# Changing an antibody Fv against a carrier domain-containing protein

The target was a carrier domain-containing protein from Candidatus Marinimicrobia.

Target sequence: MNVLEFIQNMLNDIFPEGEYDGSATFQDLIDGDIDELTLTHFLYAIELEYKVNLPETLTDNPDMVLNDFAKEVEKLSPSDDPMFRYNLLKTVSDEIAACYFDEDFTEE

Starting Fv, numbered sequentially along each chain: VH: EVQLVESGGGLVQPKGSLKLSCATSGFFFIMRAMHWVRQAPGKDLEWVARISDDFFGYATYYAASVKDRITISRDDSQSMLYLEMNSLRSEDTAMYYCVREHLKKGRRFLDFWGQGTTLTVSS VL: EIQMTQTTSSLSASLGDRVTISCRASQDISNYLNWYQQQPDGAVKLLIYYASNLHSGVPSRFSGSGSGTDYSLTITNLEQEDIATYFCQQSRRMPWTFGGGTKLEIK

All structures and effects on binding here were computed, and none was measured.

## VH D54E, F55L and G106R

VH Asp54 engaged target Tyr44 and Arg85, VH Phe55 lay against target Leu37, Thr40, His41, Tyr44 and Leu89, and the VH Gly106 backbone hydrogen-bonded to target Tyr100. Predicted affinity fell sharply. No reliable pose emerged, and no single change could be blamed.

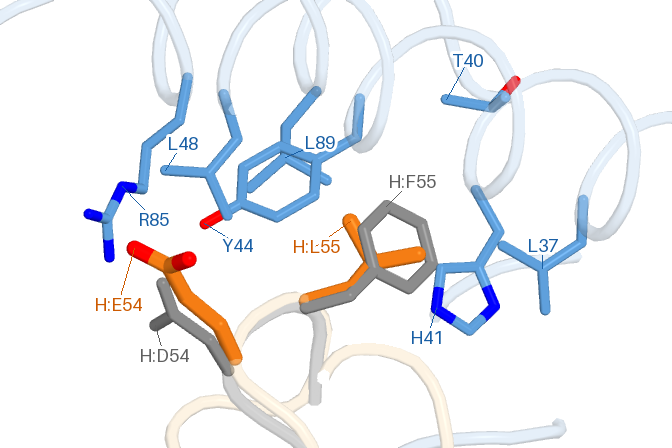
VH F55L and D54E overlaid on the starting pose near target Tyr44 and Arg85, with old side chains gray, new ones orange and target residues blue. The close-ups each come from a single predicted structure, whose polar contacts are dashed; the description keeps to bonds found in a majority of the models.

## VH F27N, F28L and F55V with VL S30N

VH Phe27 grazed target Asp13, while VH Phe28 covered target Phe6, Asn9, Met10 and Asp13. VH Phe55 sat by target Tyr44, and VL Ser30 had no lasting contact. This mutant was a far poorer predicted binder. Its placement was uncertain, but trimming both well-packed rings may have cost hydrophobic surface.

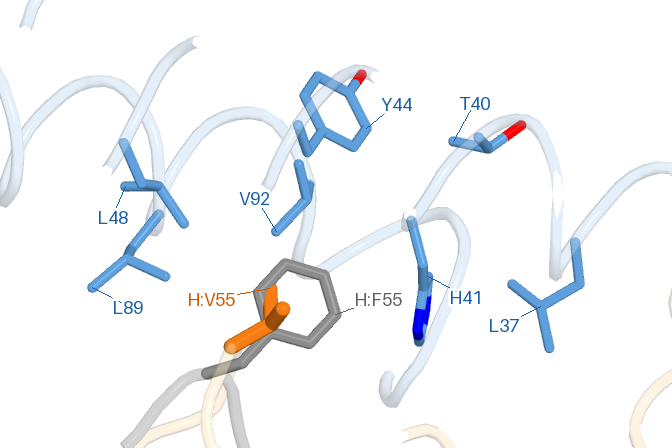
VH F55V beside target Leu37, His41 and Tyr44.

## VH M31L and R108L

VH Met31 touched target Met10, Ile14 and His41, and VH Arg108 leaned on target Phe105. The modelled interaction got much weaker. Without a dependable pose, the cause stayed unclear.

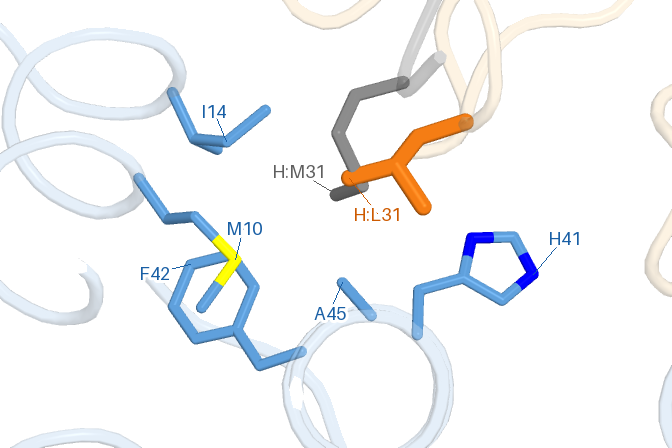
VH M31L among target Met10, Ile14 and His41.

## VH F28W, D54Y, K105Q and R108K

VH Phe28 rested by target Met10 and VH Arg108 by target Phe105. VH Asp54 and Lys105 formed salt bridges with target Arg85 and Asp33, respectively. The combination was expected to hurt badly. It gave no trustworthy pose, perhaps because both charge pairs were removed.

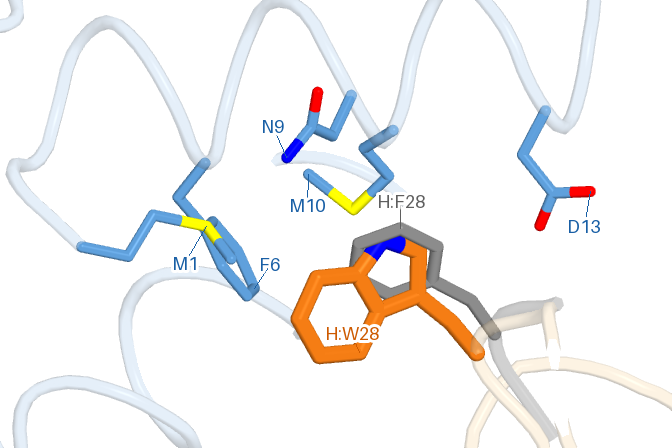
VH F28W superimposed on the starting pose near target Phe6 and Met10.

## VH I30R, D53L and F55L with VL Y32G

VH Ile30 brushed target His41, Ala45 and Leu48. VH Asp53 hydrogen-bonded to that histidine, VH Phe55 packed against it, and VL Tyr32 had no stable partner. Predicted affinity was far lower. The complex was poorly defined, possibly because so much around target His41 changed at once.

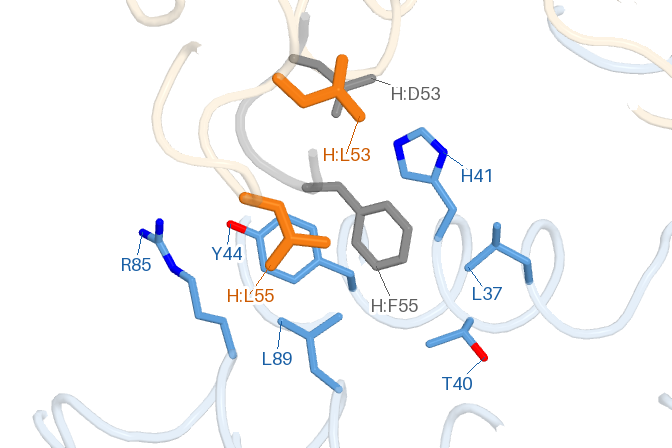
VH F55L and D53L placed on the starting pose around target His41 and Tyr44.

## VH F28T, F56D and R108K with VL Y32F

VH Phe28, Phe56 and Arg108 touched target Met10, Leu37 and Phe105, respectively, while VL Tyr32 lay free of the target. The result was a much poorer predicted binder. No firm pose was found; polar replacements for the rings may have suited their greasy neighbours poorly.

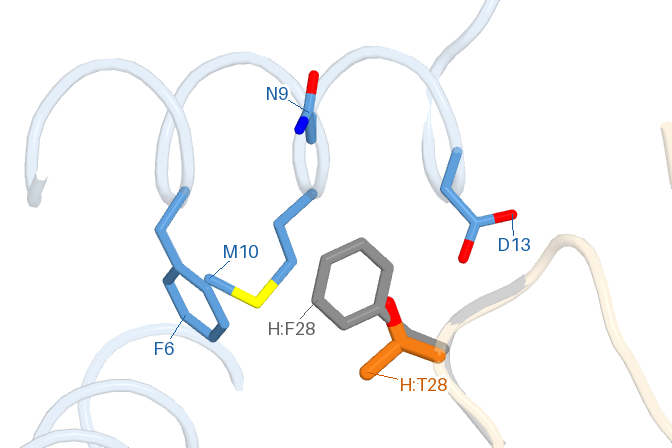
VH F28T overlaid on the starting pose by target Phe6 and Met10.

## VH F55L with VL Y32N

Of these two residues, only VH Phe55 steadily touched the target, around Leu37 and Tyr44. The modelled interaction weakened greatly, leaving no convincing pose. Leucine probably could not match the ring's broad face, although the VL change could have acted indirectly.

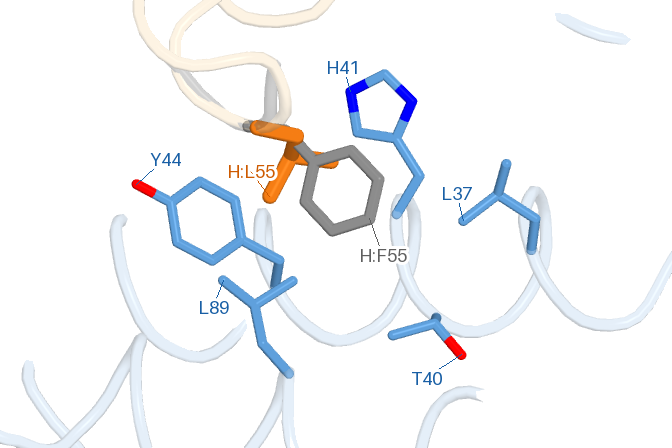
VH F55L on the starting pose near target Leu37, His41 and Tyr44.

## VH M31Y, R50Y and G106R

VH Met31 nestled by target Ile14, VH Arg50 met target Phe105, and VH Gly106 bonded to target Tyr100. These changes were expected to hurt severely. The pose was unresolved, so crowding by the larger residues at VH 31 and 106 remained a guess.

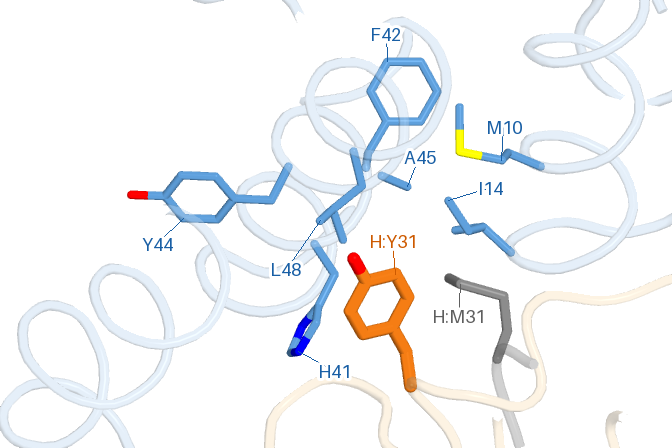
VH M31Y near target Ile14, His41 and Phe42.

## VH F28S, R50L, D54E and F56I

VH Phe28, Arg50, Asp54 and Phe56 contacted target Met10, Phe105, Tyr44 and Leu37, in that order. Predicted affinity dropped steeply. No credible pose remained, plausibly because several separate patches were disturbed together.

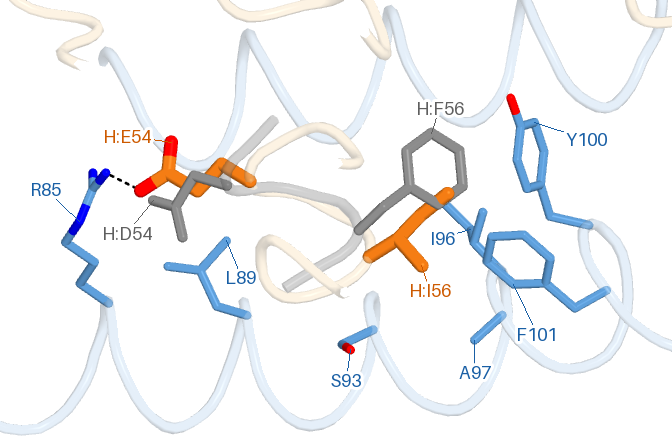
VH F56I and D54E with target Arg85, Leu89 and Ile96.

## VH M31L and L103Y

VH Met31 lay against target Met10, Ile14 and His41, whereas VH Leu103 only skimmed target Tyr100. This mutant was a better predicted binder and became the working design.

VH Leu31 kept those neighbours and added target Phe42. VH Tyr103 hydrogen-bonded to target Asp35 and packed against Leu37 and Tyr100, a mixed surface that likely suited a ring with a hydroxyl. VH Lys105 traded its salt bridge for a hydrogen bond to the target Gly32 backbone, and VH Arg108 left target Phe105. Neither change was isolated, but M31L evidently could be tolerated despite the earlier loss alongside R108L.

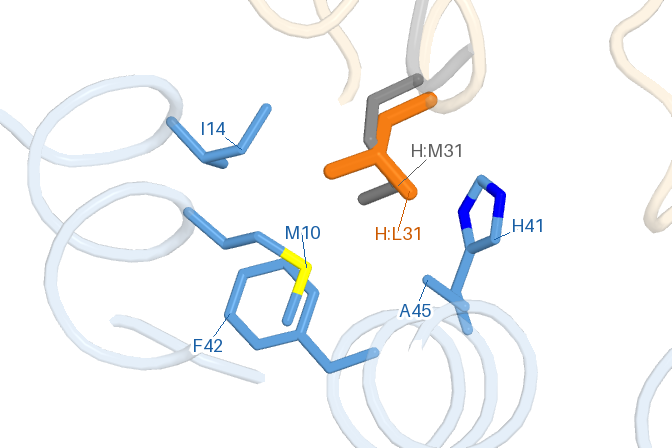
VH M31L beside target Met10, Ile14 and Phe42.

## VH S52A, D53Q and R108L

In the working design, VH Ser52 had no steady partner, VH Asp53 bonded to target His41, and VH Arg108 grazed target Tyr100. The modelled interaction became far weaker. No reliable pose was available to explain why.

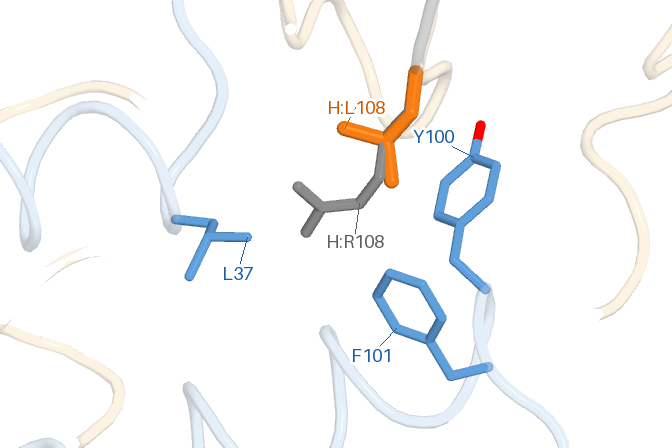
VH R108L overlaid on the working design's pose near target Tyr100 and Phe101.

## VH F28E, L31M, G106H and R108T

VH Phe28 and Leu31 shared target Met10, while VH Gly106 and Arg108 lightly touched target Tyr100. Predicted affinity was much lower. The pose was undetermined, though glutamate could both lose the ring's packing and repel target Asp13.

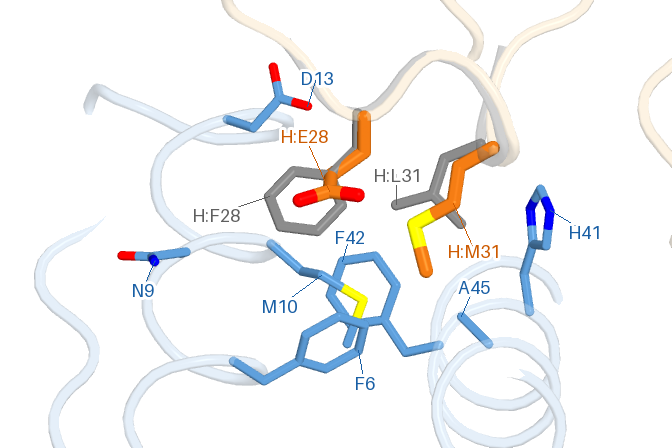
VH L31M and F28E on the working design's pose near target Met10, Asp13 and Phe42.

## VH S52A, K104I and R107K

VH Lys104 rested on target Phe15, and VH Ser52 and Arg107 made no lasting contact. Together the changes were expected to help, and all were carried forward.

VH Ile104 stayed on target Phe15, plausibly a better match for a nonpolar side chain. VH Ala52 brushed target Tyr100, and VH Lys107 remained free. VH Lys105 gained target Ile34, and VH Arg108 regained target Phe105.

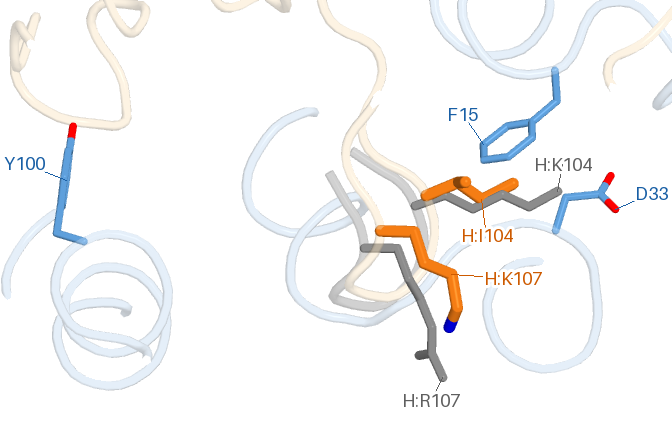
VH K104I and R107K with target Phe15, Asp33 and Tyr100.

## VH R32V with VL Y32F, S91Y and R92H

VH Arg32 held target Asp13 through a salt bridge and a backbone hydrogen bond. VL Ser91 and Arg92 grazed target Asp104, and VL Tyr32 had no stable contact. The mutant was a far poorer predicted binder.

The pose shifted, VH Val32 made no steady contact, and VH Leu31 lost target Phe42. Among the changed VL residues, only His92 still skimmed the target. Losing the arginine's charge pair seemed the likeliest cause.

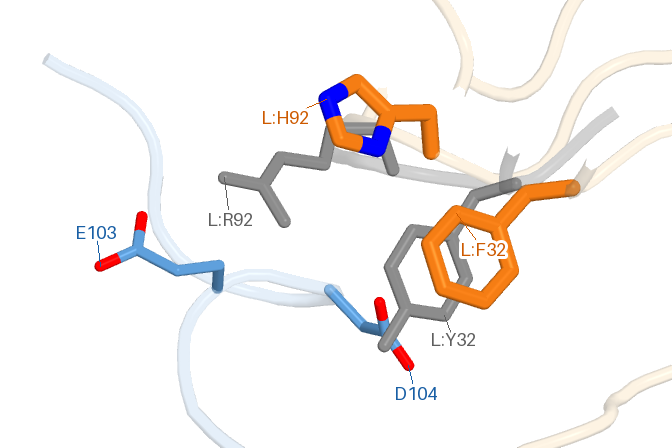
VL R92H and Y32F near target Glu103 and Asp104.

## VH D53Q, R108L and F109W with VL S30N

VH Asp53 hydrogen-bonded to target His41 and VH Arg108 lay on target Phe105, while VH Phe109 and VL Ser30 lacked steady partners. The modelled interaction got stronger, and this became the working design.

In a shifted pose, VH Gln53 packed against target His41, VH Leu108 against target Cys99 and Tyr100, and VL Met94 against target Phe101. VH Trp109 and VL Asn30 stayed free. VH Arg50 lost target Phe105, and VL Ser56 lost a hydrogen bond to target Glu17. New nonpolar packing may have outweighed these losses. D53Q and R108L had appeared together in a much weaker predicted binder, so their effect seemed to depend on the surrounding residues.

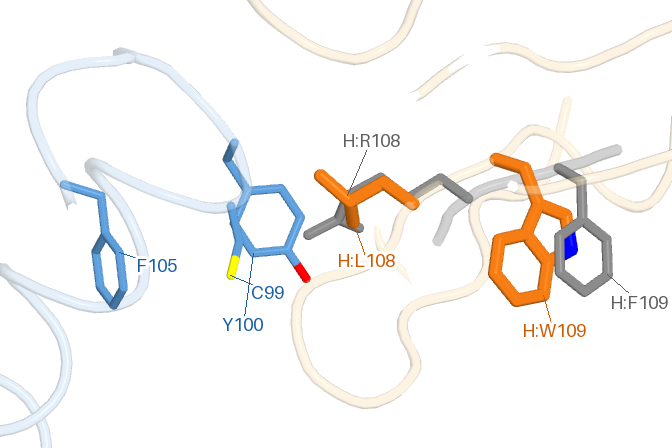
VH R108L and F109W with target Cys99, Tyr100 and Phe105.

## The resulting design

The best design carried VH M31L, S52A, D53Q, L103Y, K104I, R107K, R108L and F109W, plus VL S30N. Its predicted affinity was far higher than at the start, with moderate confidence in the interface.

Final sequence: VH: EVQLVESGGGLVQPKGSLKLSCATSGFFFILRAMHWVRQAPGKDLEWVARIAQDFFGYATYYAASVKDRITISRDDSQSMLYLEMNSLRSEDTAMYYCVREHYIKGKLWLDFWGQGTTLTVSS VL: EIQMTQTTSSLSASLGDRVTISCRASQDINNYLNWYQQQPDGAVKLLIYYASNLHSGVPSRFSGSGSGTDYSLTITNLEQEDIATYFCQQSRRMPWTFGGGTKLEIK

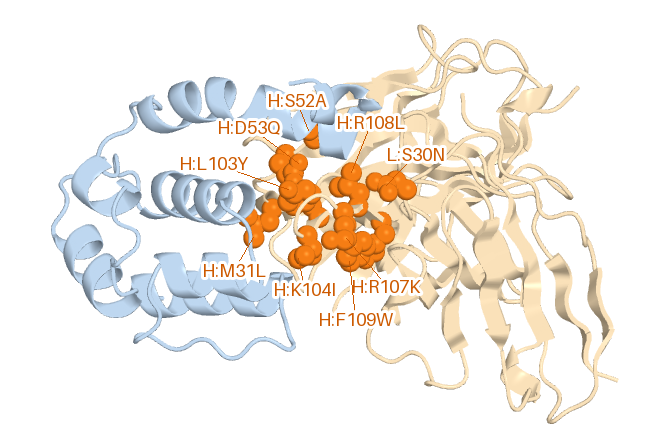
The final complex, with the target pale blue, the binder pale orange and changed side chains as orange spheres.

## What this target wants from a binder

The predictions favored an interface carried mainly by VH. Phenylalanines at VH 28, 55 and 56 covered the target's helices around Met10, Tyr44 and Leu37, with VH Leu31 reaching target Phe42. VH Arg32 supplied a positive charge for target Asp13, and VH Asp54 a hydrogen bond to target Tyr44. In CDR-H3, the favored combination placed tyrosine at 103 for target Asp35, isoleucine at 104 for target Phe15, and leucine at 108 for target Cys99 and Tyr100.

The predictions argued against replacing those phenylalanines, VH Arg32 or Asp54, and against enlarging VH Gly106. Every mutant carried several changes, however, so these preferences were inferred from combinations.